The target was an HxlR family transcriptional regulator from Actinomycetes.

Target sequence: MSNFDVFLSDCPARTTLGLIGNTWVAVVLVALGEQPRRYTALQARIGGISKKMLTQTLRDLERHGLVARPADHRYHLTELGRSLLDPIGALVRWAEEHTDELLDAQSVAR

Starting minibinder sequence: SIEEAIEEAVEKAAKLLLEYVEENLNENLTEDDLYDYLYKEFKRIFEEESGYKVSDIKKELEDDALQKLDEIHAAAYKRKERRRAAQ

Co-folded model of the target and the binder:
């Protein structure tokens, strides 16, 4: 449909790439993909996230239309947010498939 | 101010939740039951005592209030589970 060129400074895809390049963004999306969650349940599911980082991450995701909090007061993936789970899953699978290669590189860099 | 009305309603609702849990220790109250009770009391107190509606609460203040209520209910649920186990 539209032809986006990632090499252009105004390419909309750069915004998405920057967003999902944030580790907490990806992890929050995956956690909400499992089920909708209230704040404390989400923090408990995500090891190591601070309240400050979780709050900021949720605000960013809401601003981009990826997450919503309807009347049940749980954070939900929007349809757009759910559509990102496949790309994120592909990245996770790539990392898992190349674990030995990544570890070998780290051993040489020792 | 609306911020003060929120804080007072949260505090009062939290006290009611603790009483509700103590009065119903032998019931099979779920974590959602506690959250629903807490929010219902928060809303009632806030709207009745301040004259505002919860729809009047701006987004950032609402986020803050809901996070506090969520923390309160989660703590109350853990306390309930410990109290039931001690029976």

Every structure and outcome described here came from computational prediction, and none was measured in a laboratory.

The first mutant, D70T in helix 3 of the binder, had much weaker predicted binding than the starting design. D70 had formed a salt bridge with target R38, lain against R38 and T40, and hydrogen-bonded to T40 and to the target backbone at Y39 and T40. With threonine, the binder could not be placed reliably. A carboxylate can both pair with arginine and accept hydrogen bonds from backbone amides, and a neutral threonine probably could not fill both roles.

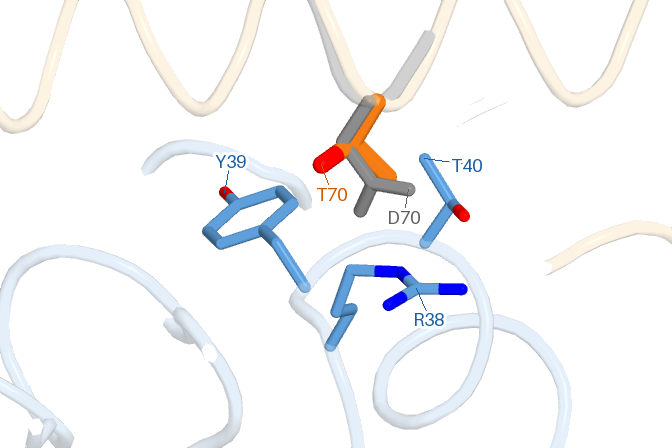
D70T overlaid on the earlier design's pose beside target R38, Y39 and T40, with the old side chain in gray, the new one in orange and target residues in blue. The close-ups each come from a single predicted structure, whose polar contacts are dashed; only those that persist from model to model count as bonds in the text.

At the neighboring position, E71Q sharply reduced predicted binding. Binder E71 had rested on target T40 and formed a salt bridge with target K51, whereas glutamine only grazed them. The two side chains are nearly the same size, which pointed to the negative charge as the useful feature.

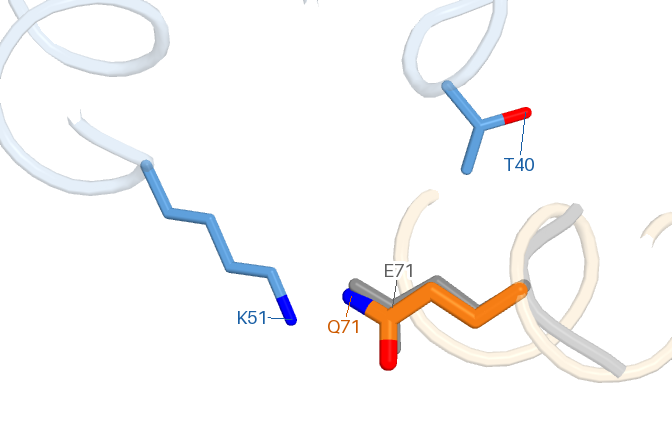
E71Q with target T40 and K51.

K59E, also in helix 3, sent computed binding far down. Binder K59 had paired with target E62 while lying near the like charge of target R69. The mutation removed that proximity but set a glutamate beside E62, probably turning attraction into repulsion. Some contacts formed elsewhere, including a hydrogen bond from binder Q67 to target T55, but the salt bridge between binder D70 and target R38 was among those lost.

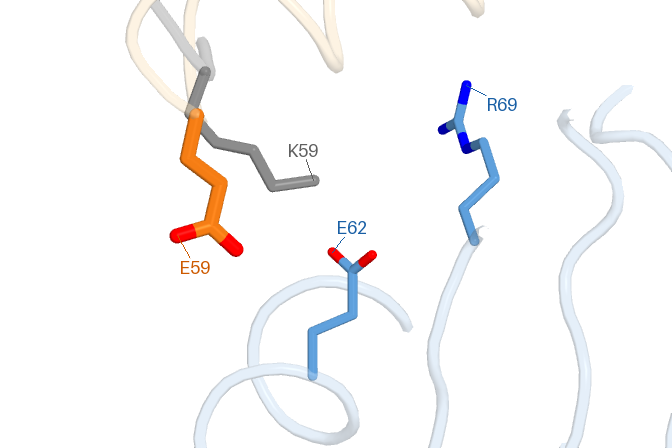
K59E with target E62 and R69.

With D70K, predicted binding was much weaker, and no dependable pose emerged. Lysine brought a positive charge to a site where aspartate had paired with target R38, and it could not accept the hydrogen bonds from the target backbone. Like the threonine mutant, it suggested a need for an acidic group here.

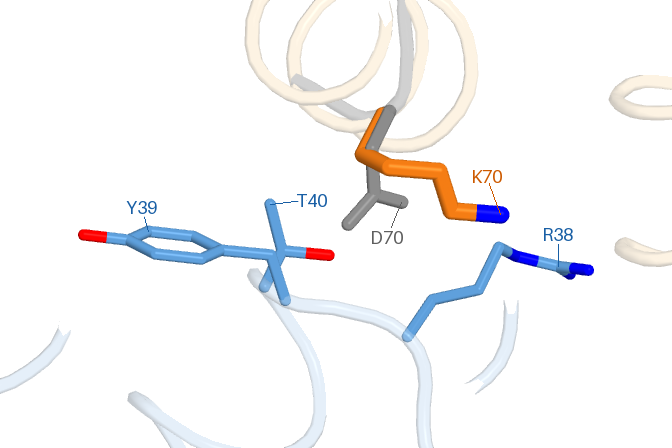
D70K overlaid on the earlier design's pose beside target R38, Y39 and T40.

In helix 2 of the binder, Y39L greatly reduced predicted binding. The tyrosine had lain against H73 in a target loop, and the leucine mutant had no reliable placement. A flat aromatic ring may have suited this loop better than a shorter, branched side chain, although the loss of the hydroxyl could also have mattered.

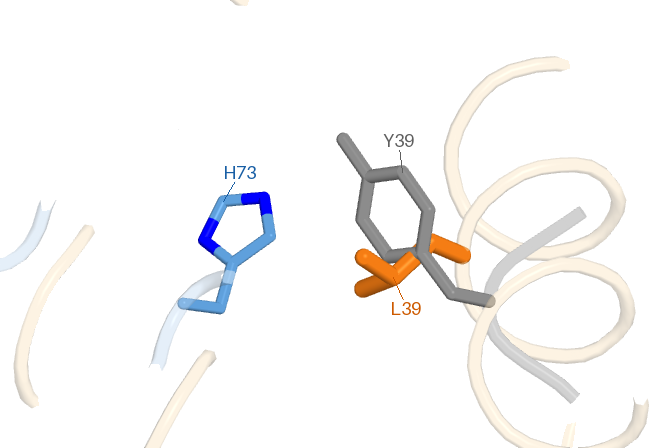
Binder Y39L with target H73.

Computed binding also fell steeply with E31M in helix 2. Binder E31 had only brushed target R38, and methionine made no consistent contact, so the local contacts explained little. Farther away, the salt bridges from binder E62 to target R69 and from binder D70 to target R38 disappeared amid other rearrangements. Removing a negative charge near the target's arginines may have unsettled the pose.

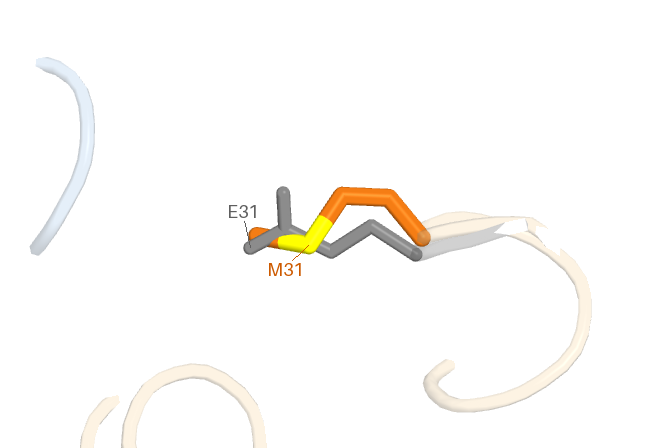
E31M, with no target residue close enough to be drawn.

Y35F, in the same helix, weakened predicted binding. Phenylalanine kept the tyrosine's contact with target R38 and H73 but lost its hydrogen bond to H73. The ring therefore seemed sufficient for packing, with the hydroxyl adding a useful polar link. The starting sequence remained the working design.

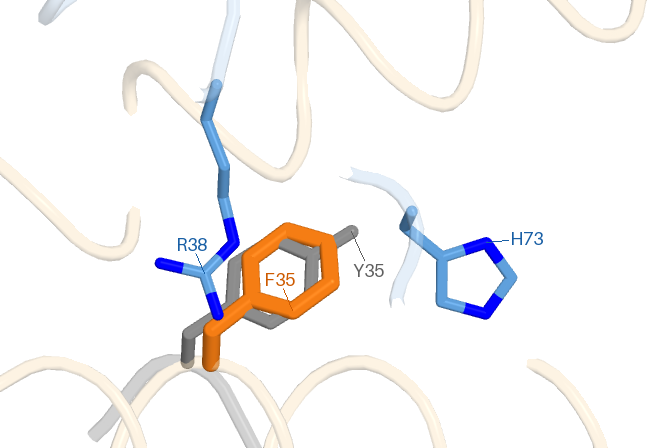
Y35F with target R38 and H73.

The charge reversal E62K, in helix 3 of the binder, improved predicted binding. Glutamate had formed a salt bridge with target R69, and lysine paired instead with D72 in the same target loop. The change spread along the interface: binder E31 now lay against target R38 and formed salt bridges with R38 and R74, and binder K59 no longer sat near target R69. Binder Y35 lost its hydrogen bond to target H73, and binder Y39 lost its packing there. The gain may have come from this broader adjustment as much as from the new charge pair. E62K was carried forward in the working design.

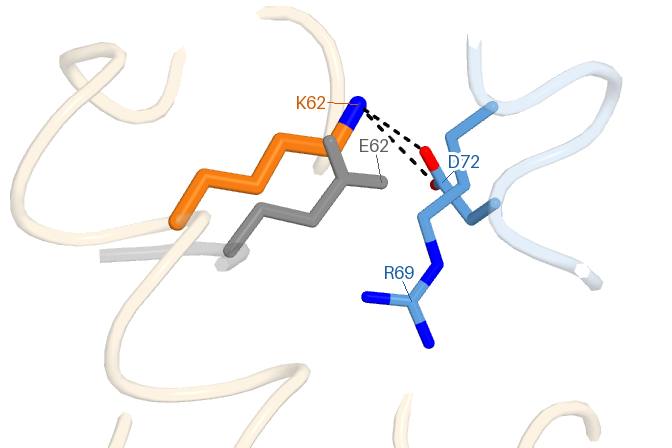
Binder E62K with target R69 and D72.

When Y35F was made in this new background, predicted binding was much weaker. Binder Y35 had by then been hydrogen-bonding to the backbone of target D72. Phenylalanine again retained the packing on target R38 and H73 without the hydrogen bond, and binder E31 lost its salt bridges to target R38 and R74. The hydroxyl thus appeared useful in both backgrounds despite having different partners, perhaps by holding helix 2 in position.

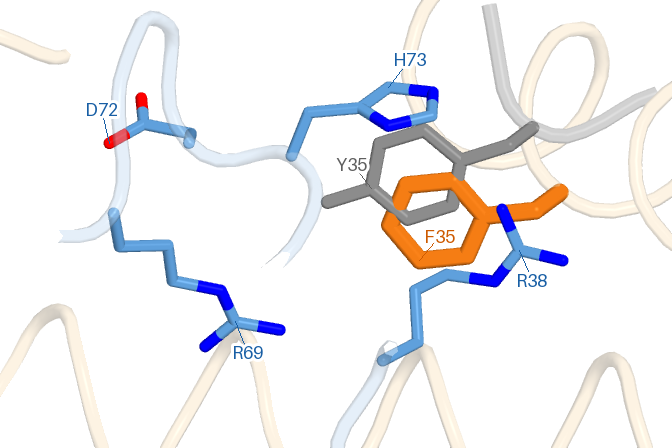
Y35F with target R38, R69, D72 and H73.

Y35E likewise caused a large drop in computed binding, and the complex had no well-defined arrangement. Glutamate might have been expected to suit nearby target R38, but it lacked the ring that had rested on R38 and target H73. In its charged form it also could not donate a hydrogen bond to the backbone. The position seemed to call for both the ring and the hydroxyl of tyrosine.

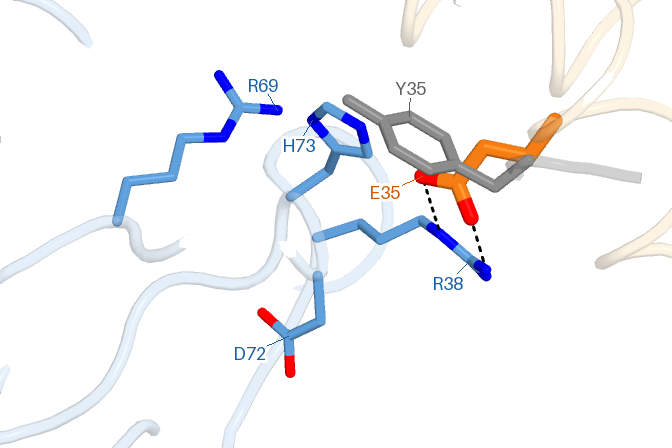
Y35E with target R38, R69, D72 and H73.

Predicted binding was greatly reduced by D32S in helix 2. Binder D32 had formed salt bridges with target R38 and R74, and the serine mutant yielded no trustworthy pose. Small and neutral, serine probably could not replace a carboxylate shared between these arginines.

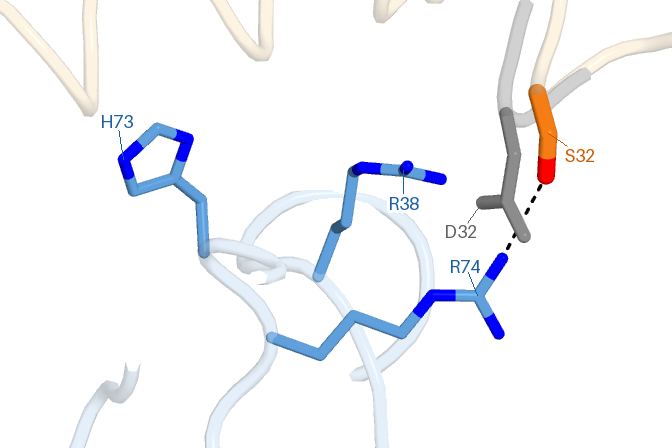
D32S with target R38, H73 and R74.

The conservative mutation L66M, in helix 3, made predicted binding far weaker. Methionine lay against target R69 and D72 just as leucine had, while binder H73 lost contact with target R38. These small differences did not explain the size of the drop, although the more flexible methionine may have fitted the loop less snugly.

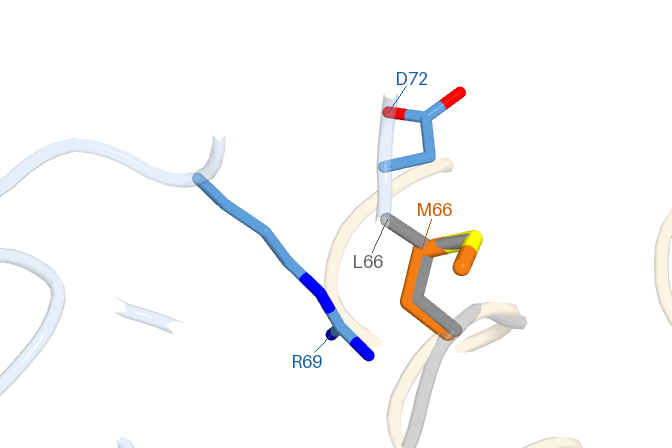
L66M with target R69 and D72.

With E31H, computed binding went down sharply and the binder's placement became uncertain. In the working design, E31 had rested on target R38 and formed salt bridges with R38 and R74, which a mostly neutral histidine could not reproduce. Together with E31M, this suggested that a negative charge at the position was valuable even when it made little direct contact.

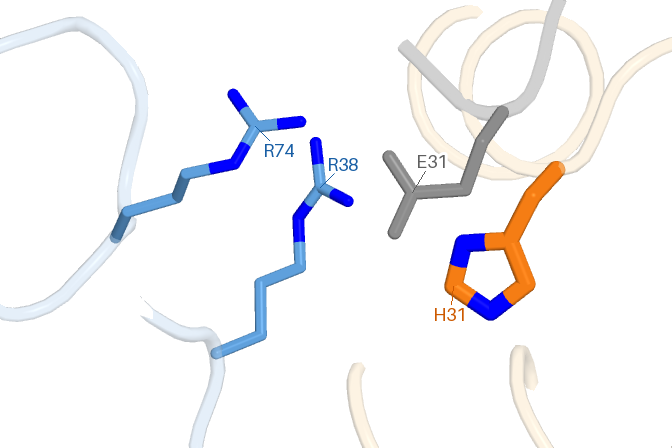
E31H with target R38 and R74.

L66D strongly reduced predicted binding and left no reliable pose. Leucine had provided a nonpolar surface against target R69 and D72. Aspartate offered a possible partner for the arginine, but it removed that surface and probably brought a like charge close to D72.

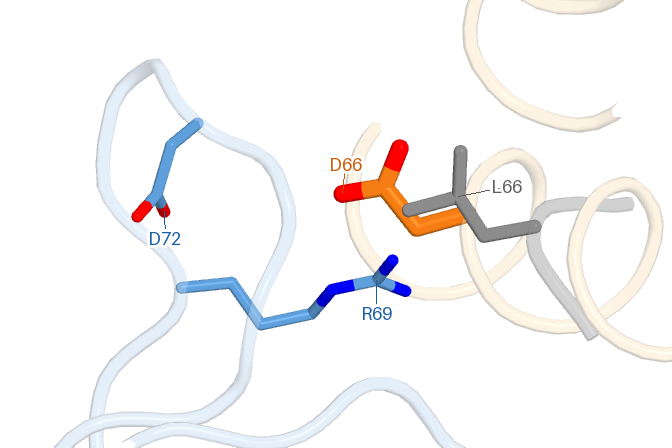
L66D with target R69 and D72.

Predicted binding was much weaker with L66F as well, again without a settled pose. Phenylalanine preserved the hydrophobic character, but its rigid ring may have been too bulky for the space beside target R69 and D72. The methionine, aspartate and phenylalanine mutants together suggested that the shape of leucine mattered in addition to its hydrophobicity.

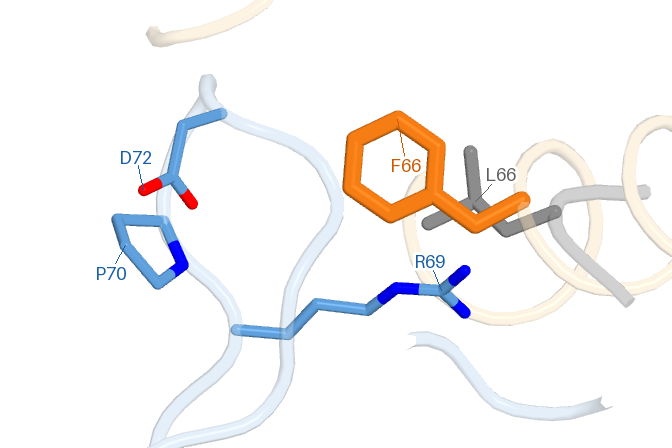
L66F with target R69, P70 and D72.

Farther along helix 3, A74T lowered computed binding. Binder A74 had sat against target T40, and threonine kept that contact and added a hydrogen bond to it, while binder E31 lost its packing on target R38. The extra bond evidently did not make up for the costs. Threonine is larger than alanine and less favorable in a helix, and either property could have disturbed a close fit.

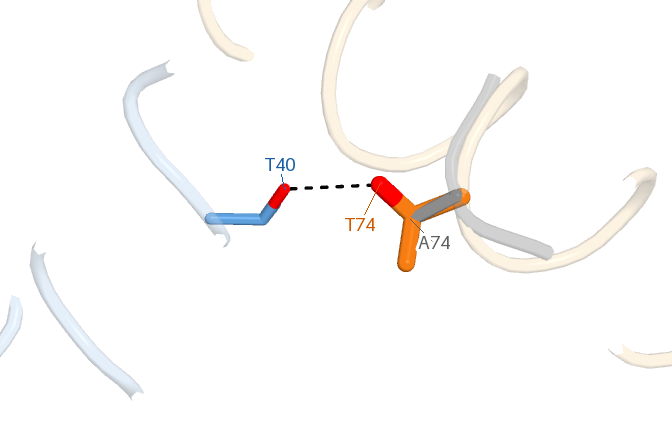
A74T with target T40.

E71D brought a steep fall in predicted binding, and the binder could not be positioned with confidence. Aspartate kept the charge with which binder E71 had paired with target K51, but it was shorter by a methylene group. Charge alone therefore seemed insufficient, and the side chain probably also needed the reach of glutamate.

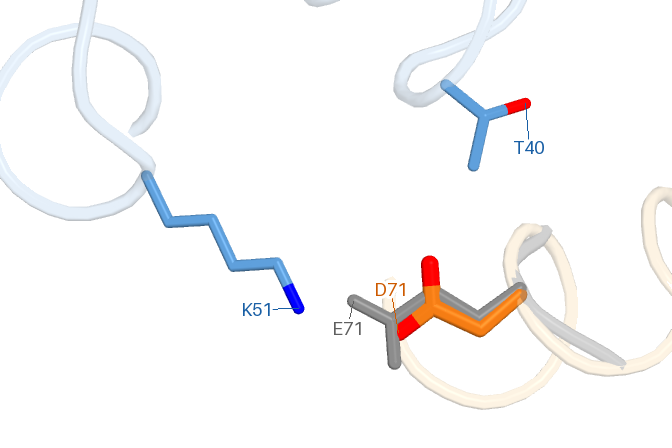
E71D overlaid on the earlier design's pose beside target T40 and K51.

With D63M in helix 3, predicted binding was stronger. Binder D63 had formed a salt bridge with target R59 but also lay close to the negative charge of target E62. Methionine instead settled against L58, R59 and E62 on that target helix. Elsewhere, binder Y35 gained a hydrogen bond to target R69, and binder Q67 and D70 came to rest on target T55 and R38, respectively. Binder K59 lost its salt bridge to target E62, and binder E31 its packing on target R38. Relief of repulsion and new nonpolar contact, including with the hydrocarbon parts of charged side chains, probably outweighed the lost charge pairs. D63M joined E62K in the working design.

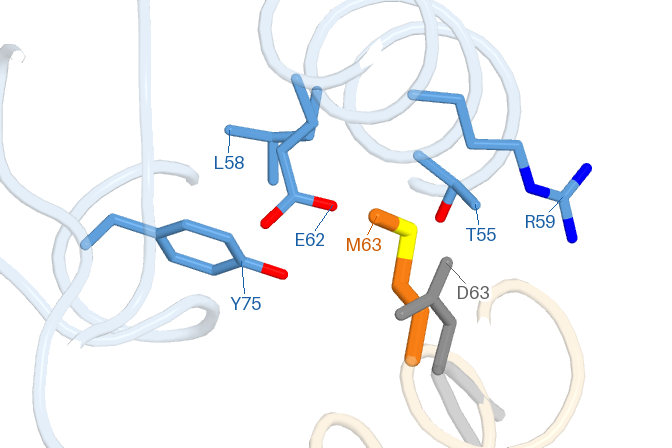
D63M with target T55, L58, R59, E62 and Y75.

E71N greatly weakened predicted binding and gave no dependable pose. Binder E71 had been resting on target T40 and pairing with target K51, and asparagine gave up both its charge and its length. This agreed with the glutamine and aspartate mutants, each of which had lacked one of those features.

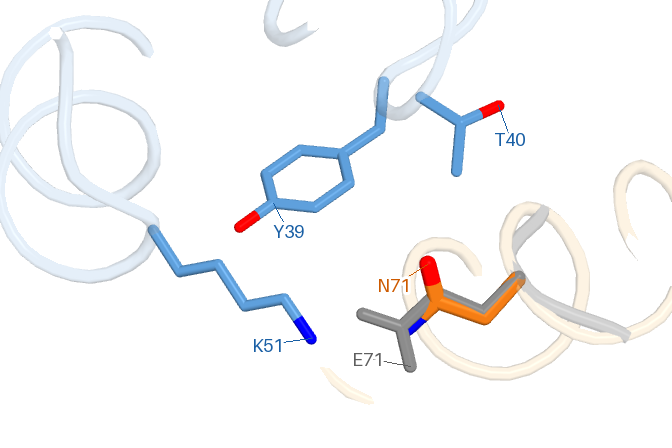
E71N overlaid on the earlier design's pose beside target Y39, T40 and K51.

The best design overall carried E62K and D63M. Its interface was modelled with confidence, and its predicted binding was stronger than that of the starting design.

Final sequence: SIEEAIEEAVEKAAKLLLEYVEENLNENLTEDDLYDYLYKEFKRIFEEESGYKVSDIKKELKMDALQKLDEIHAAAYKRKERRRAAQ

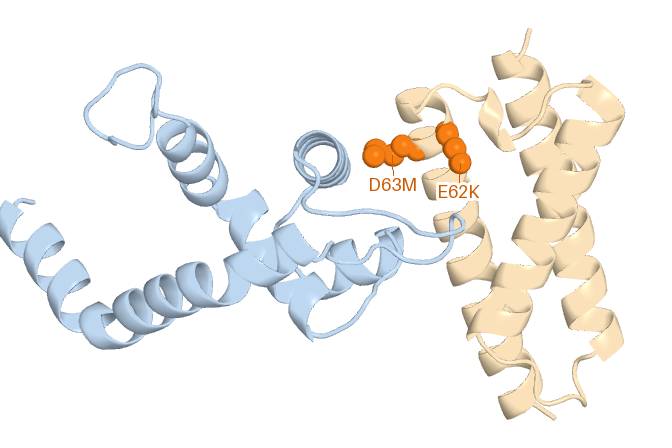
The whole final complex, with the target in pale blue, the binder in pale orange and the side chains that differ from the start as orange spheres.

Against this target, the predictions favored acidic side chains facing its basic residues. Binder E31 and D32 paired with target R38 and R74, and binder E71 needed both charge and length for target K51. Binder D70 hydrogen-bonded to the backbone of target Y39 and, in the final model, paired with target R69. The target loop spanning R69 to H73 was best met by tyrosines at binder positions 35 and 39, lysine at 62 to pair with target D72, and leucine at 66. Methionine at binder position 63 suited the helical surface of target L58, R59 and E62, and a small alanine at 74 suited target T40.

The predictions disfavored neutralizing the acidic positions, shortening E71 or reversing the charge of D70. They also argued against acidic residues at binder positions 59 and 63 near target E62, against removing the ring or hydroxyl of Y35, and against replacing binder Y39, L66 or A74, even with the fairly similar side chains tried. An added hydrogen bond did not ensure stronger predicted binding, and a salt bridge could be worth giving up when a like charge lay beside it and nonpolar packing was available instead.